A methionine on a helix of nuclear transport factor 2 like export factor 2 lies amid the heavy-chain and light-chain loops of a designed antibody Fv. All structures and binding changes described here are computed predictions, and none has been checked by measurement.

Target: MDKRRRALTRLYLDKATLIWNGNAVSGQEALNEFFEMLPSSEFQVNVLDCQPVHEQATQSQTTVLVVTCGTVKFDGNKQRYFNQNFLLTAQATSNSTVWKIASDCFRFQDWAN

Starting antibody: VH: QVQLVQSGAEVKKPGSSVKVSCKASGGSLGKYLTSWVRQAPGQGLEWMGWIMLMIEIENYAQKFQGRVIITADESSNTAYMELNSLKSEDTAVYYCAKSPARFLKDDYSDKGSSLDIWGQGTMVTVSS VL: DIVLTQTPLSLPVSLGDQASISCRSSQSYLDSNGIPLLHWYLQKPGQSPKLLIYKVSNRDSGVPDRFSGSGSGTDFTLKISRVEAEDLGVYFCSQTDGRPRRTFGAGTKLELK

Predicted structure:
């Protein structure tokens, strides 16, 4: 469990920002500590849309916008609806292409509670 | 410096509920993790749960799951602990305590989520 | 379930004595730098607990030099070099896990002979 959360942080660029319910967490150290404090969770992604971002907006860096929604249950908490969107960028290495998260916005969508 | 001031002592009957408040001053409740810990007379400390209002996540000790509700209100800068279905063994002093928000850089302090500031405690007596 | 075992449970002293309190953990939790998440609290008579030592050996603000913490793995020690009257009370060790849940030792009562 601990190793899976540290692995999540590696999916992010060094200076990527997560906005969680409107609160900013930036950088690898802060993201690692943030993910380590979260209870275990079960996600159900109900809808996923993605599209390329126009190269004029990204200095021709290959970038994909991903929009998801669904439900999540954090251990000890009730199940909640969520909306999450993030930008993936392609990072070239000497041997392959690696996709990293540049920006991530997450919000609970429980309007009744 | 952050201070935590709790509501006054309460006497309750078995089967009822109690809601203890914990008002913060000198800092925003949303920037730290608020825990609740109780101490039965002559006994040690028992962690009940925490809330981090900023991320809207709470976490409860398994022993209290289903009986305890921890909430917070940012506008009044106050956290609350509600314990339902009270029994005589719930007689204790109930403390709120805070840990710094480790992932915020403004006033970052890596104290390992230790409880660095404690409220004065609230005595809850459950008797028939 | 983590168990913290404190010894002794009662420690009678004279003022000016050196005191040593042991805390043994059934399992250790480390921060991202490999430092155990083990803390020490003092509860003076009629008062709330107060943080003394965090992450094994770090004194909290305002804690006198006569308090020192040490240990590694699962074995930890709190030492008081010269006991003063204001040091009397109950000392608790505590361990924070990665989802900042907390376990407390049973306490060690430091009291006058």

Numbering is sequential along each chain. The methionine is target M37, and each mutant is compared with the incumbent, the best design so far.

The first edit is heavy-chain E58->H in CDR-H2, where glutamate packs against target N77 and hydrogen-bonds to it through the backbone. The modelled interaction gets stronger, and this mutant becomes the incumbent. Histidine keeps those contacts and adds hydrogen bonds to N77 and the backbone of target G76, probably because its ring can donate a hydrogen bond where a carboxylate cannot.

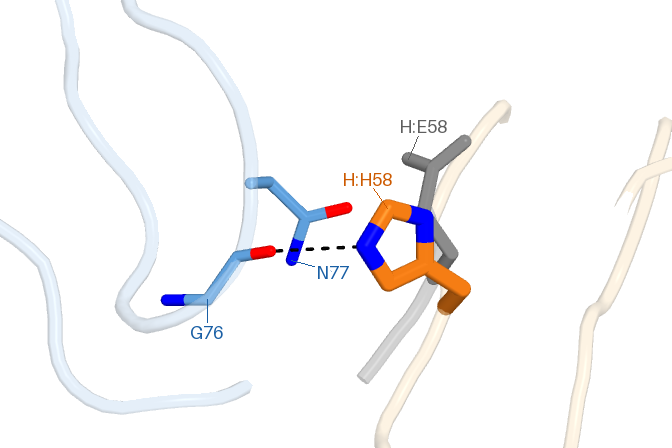
Heavy-chain E58->H beside target G76 and N77, with the old side chain gray, the new one orange and the target blue. Each close-up shows one of several predicted models, with close polar atoms joined by dashes; only those that persist from model to model count as bonds in the text.

Heavy-chain I55->L comes with F103->R in CDR-H3. Both old residues pack on target F34 and M37, and I55 also contacts target W20. The pair is predicted to be severely damaging. No reliable pose emerges. A charge on this hydrophobic patch is a plausible cause, though leucine's different branching may also matter.

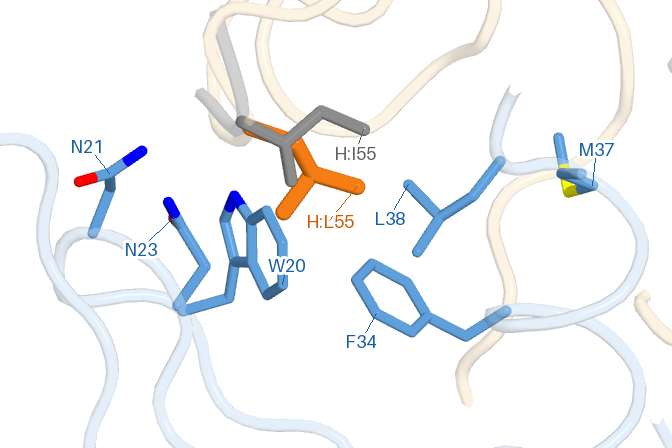
Heavy-chain I55->L near target W20, F34 and M37.

The next mutant combines heavy-chain F103->Y, L104->A and Y108->D. F103 rests on target F34 and M37, L104 has no lasting contact, and Y108 hydrogen-bonds to target E33. The modelled interaction weakens. Y103 preserves the packing and reaches target V25, but D108 loses the hydrogen bond. Placing an acid near E33 may be costly, although the edits cannot be separated.

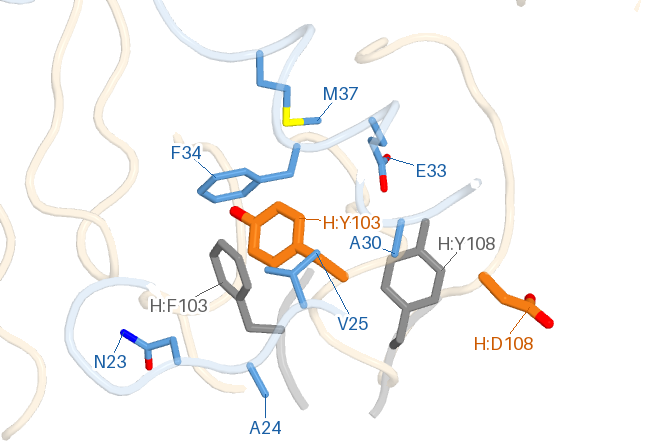
Heavy-chain F103->Y and Y108->D, with target V25, E33, F34 and M37.

Heavy-chain F103->M alone changes the residue covering target F34 and M37. It is predicted to be tolerated, with no real gain, so the incumbent stays. Methionine packs on the same residues, suggesting that hydrophobic bulk can serve without an aromatic ring.

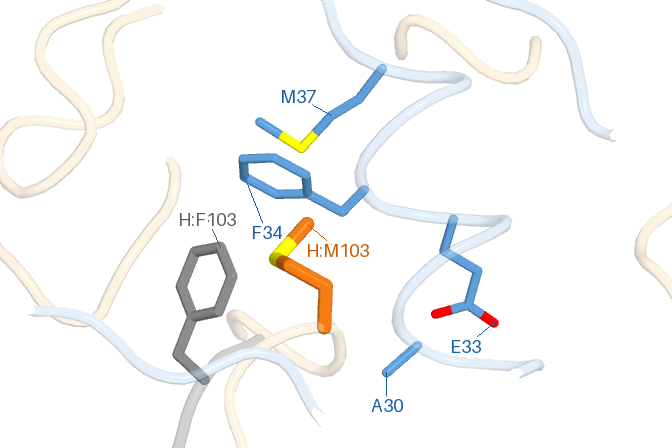
Heavy-chain F103->M by target F34 and M37, with the old binder laid onto the new pose.

Heavy-chain M54->S, R102->S and D110->P arrive together. M54 packs on target N23 and bonds to it through the backbone, R102 grazes target E33 and M37, and D110 sits near the like charge of E33. The combination is predicted to be advantageous and is carried forward. S54 keeps the backbone bond, S102 hydrogen-bonds to E33, and P110 makes no steady contact. Heavy-chain K105 also gains a backbone bond with target A24. Relief of charge repulsion may contribute, but no edit earns the credit alone.

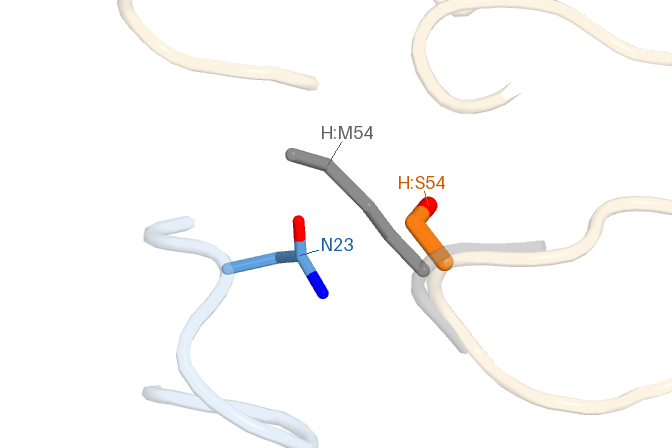
Heavy-chain M54->S next to target N23.

Heavy-chain I57->T alters a residue packed against target P39, F74 and F108. The modelled interaction gets much weaker. Threonine touches P39 and target N77 but leaves both aromatic rings, and heavy-chain I55 and H58 lose contacts too. A smaller, more polar side chain apparently cannot anchor the loop here.

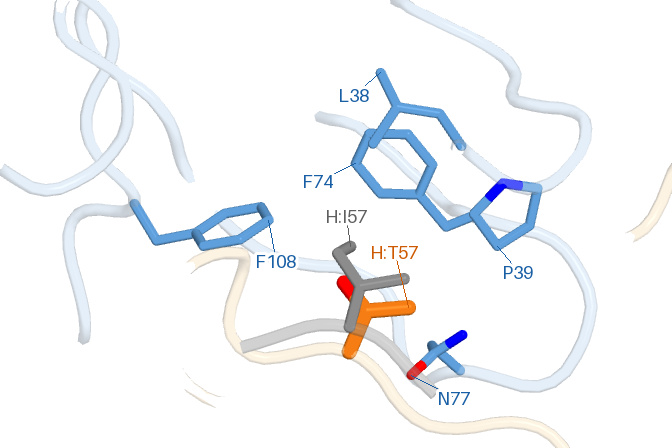
Heavy-chain I57->T among target P39, F74, N77 and F108.

Another mutant joins heavy-chain S54->E to light-chain D31->I and S32->K in CDR-L1. S54 has its backbone bond to target N23, D31 brushes target R6 and E36, and S32 packs on target N32 and makes a backbone bond to E36. Together the edits are predicted to be damaging. E54 retains its bond, I31 has no steady partner, and K32 merely skims R6. Losing the serine's contacts and adding positive charge near an arginine could both hurt.

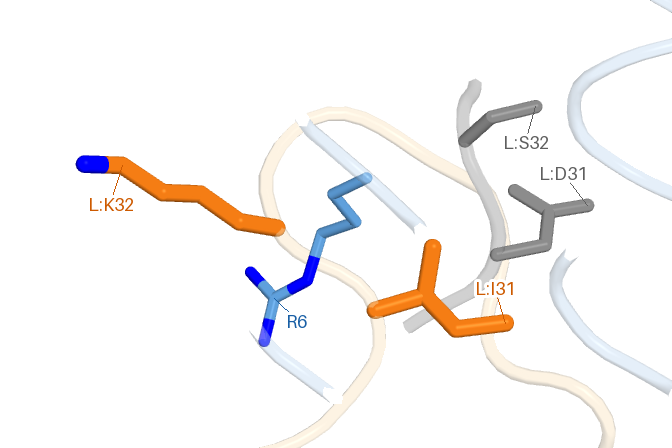
Light-chain S32->K and D31->I near target R6, with the old binder laid onto the new pose.

Heavy-chain S54->M, H58->E and S102->R restore starting residues at positions that hydrogen-bond to target N23, to G76 and N77, and to E33, respectively. The result is a weaker modelled interaction. M54 regains packing and R102 forms a salt bridge with E33, while the histidine's extra bonds and the heavy-chain K105 bond to target A24 disappear. A new salt bridge evidently need not outweigh losses elsewhere.

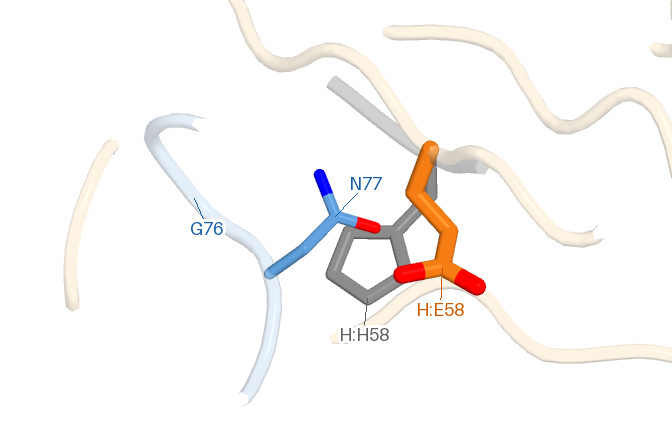
Heavy-chain H58->E beside target G76 and N77.

Heavy-chain S54->M and H58->E are then made with S102 left in place, again changing the partners of target N23, G76 and N77. This too is predicted to be damaging. M54 only packs on N23, and E58 keeps just its backbone bond to N77. The loss fits the earlier benefit of histidine, though position 54 may share responsibility.

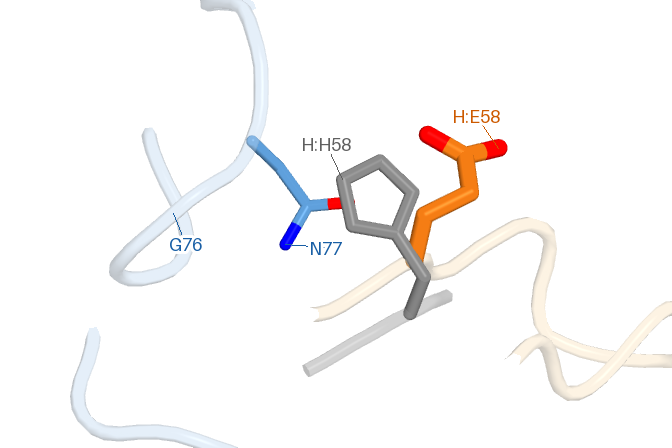
Heavy-chain H58->E in this mutant, with target G76 and N77.

Heavy-chain L33->I changes a CDR-H1 contact with target M37, while I55->P replaces a residue that packs on target W20, F34 and M37 and makes backbone bonds to W20 and N21. The modelled interaction gets weaker. I33 still touches M37, but P55 packs on target N21, R80 and F108 instead, and heavy-chain E56 loses its salt bridge to R80. Proline lacks a backbone NH, which may help explain the lost bonds.

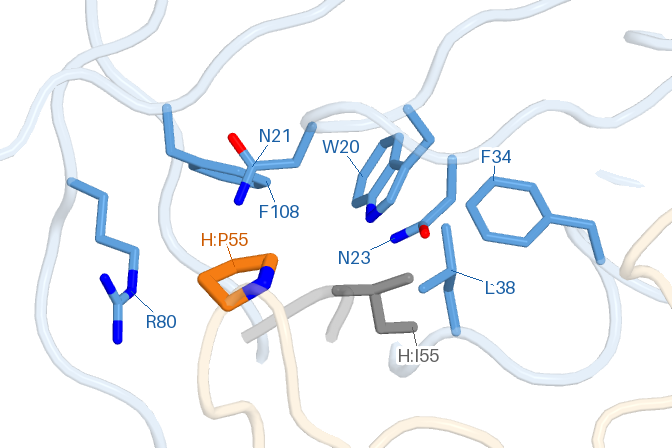
Heavy-chain I55->P near target W20, N21, F34, R80 and F108.

Heavy-chain M52->F is paired with light-chain P100->L in CDR-L3. M52 only grazes target M37, whereas P100 packs on it. The pair is predicted to be advantageous and joins the incumbent. Both new side chains pack on M37, and light-chain S32 gains a hydrogen bond to target E29, although heavy-chain S102 loses its bond to target E33. A fuller hydrophobic enclosure of the methionine is the likely reason.

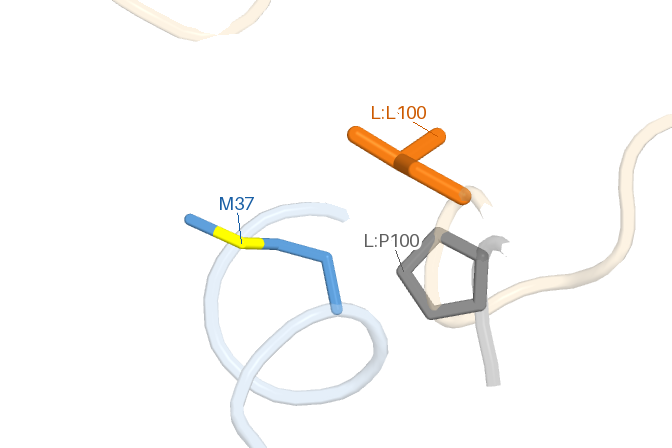
Light-chain P100->L beside target M37, with the old binder laid onto the new pose.

Heavy-chain W50->I and light-chain G98->M also concern target M37, which W50 packs against and G98 binds backbone to backbone. The modelled interaction becomes far weaker. M98 preserves that bond and adds packing on target E36, but I50 has no steady contact. Removing the broad indole probably opens the enclosure, though crowding by M98 is not excluded.

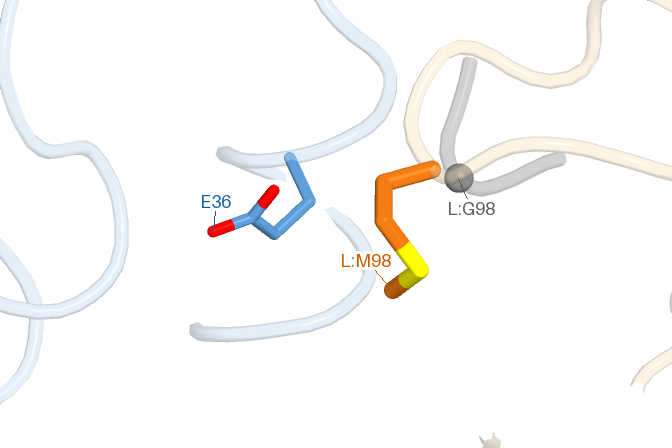
Light-chain G98->M next to target E36.

Heavy-chain F103->N replaces a ring now packed on target A30, E33, F34 and M37. The edit is predicted to be highly damaging. The pose shifts, asparagine finds no stable partner, and heavy-chain W50 and K105 lose contacts. Since methionine is tolerated here, the position seems to need a sizeable nonpolar side chain.

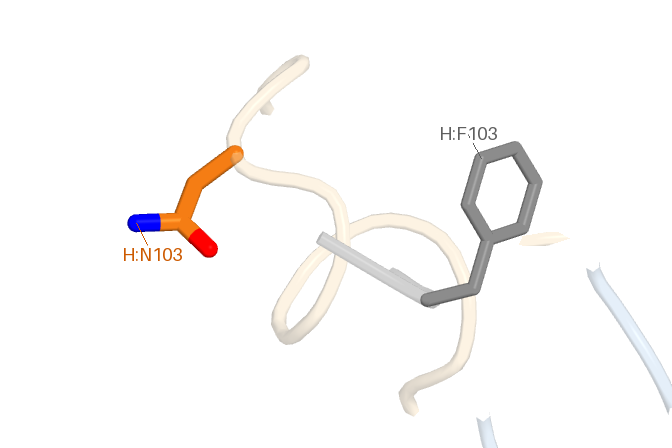
Heavy-chain F103->N, with the old binder laid onto the new pose.

Heavy-chain E56->N changes a residue that forms a salt bridge with target R80 and packs on target F108. The modelled interaction weakens sharply. With no dependable pose, new contacts cannot be assigned, but the shorter, neutral asparagine presumably cannot replace the charge pairing.

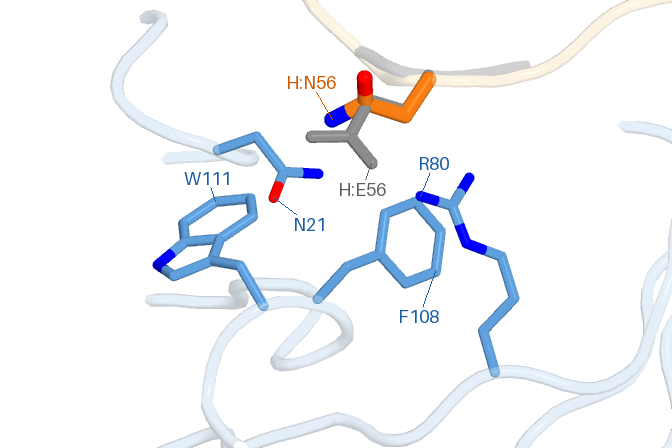
Heavy-chain E56->N near target R80 and F108.

The best design carries heavy-chain M52->F, M54->S, E58->H, R102->S and D110->P, plus light-chain P100->L. Its predicted binding is far better than the starting antibody's, with moderate confidence in the interface.

Final antibody: VH: QVQLVQSGAEVKKPGSSVKVSCKASGGSLGKYLTSWVRQAPGQGLEWMGWIFLSIEIHNYAQKFQGRVIITADESSNTAYMELNSLKSEDTAVYYCAKSPASFLKDDYSPKGSSLDIWGQGTMVTVSS VL: DIVLTQTPLSLPVSLGDQASISCRSSQSYLDSNGIPLLHWYLQKPGQSPKLLIYKVSNRDSGVPDRFSGSGSGTDFTLKISRVEAEDLGVYFCSQTDGRLRRTFGAGTKLELK

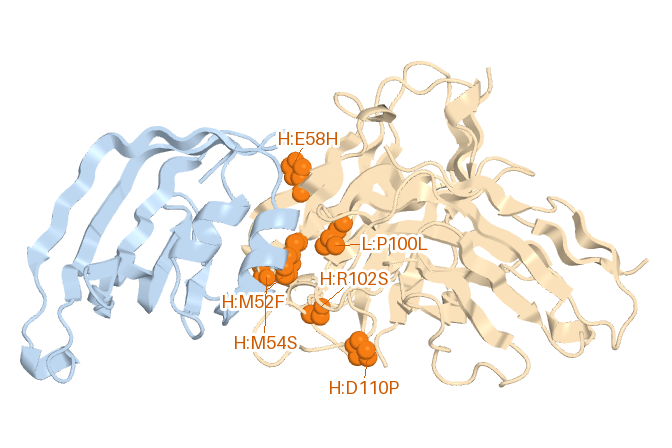
The final complex, with the target pale blue, the binder pale orange and side chains that differ from the start as orange spheres.

The predictions favor surrounding target M37 with large hydrophobic side chains: heavy-chain W50, F52 and phenylalanine or methionine at 103, together with light-chain L100. They also favor heavy-chain I55 against target W20 and F34, with its backbone free to hydrogen-bond, and heavy-chain I57 against target F74 and F108. Among polar contacts, they prefer heavy-chain E56 opposite target R80 and heavy-chain H58 at target G76 and N77. Serines at heavy-chain 54 and 102 and light-chain 32 fit as well, though none is tested alone.

Avoid small polar residues at heavy-chain 57 and 103, and loss of the acid at 56. On the less direct evidence of combined edits, also avoid shrinking heavy-chain W50, putting proline at heavy-chain 55, and placing acids near target E33 or bases near target R6.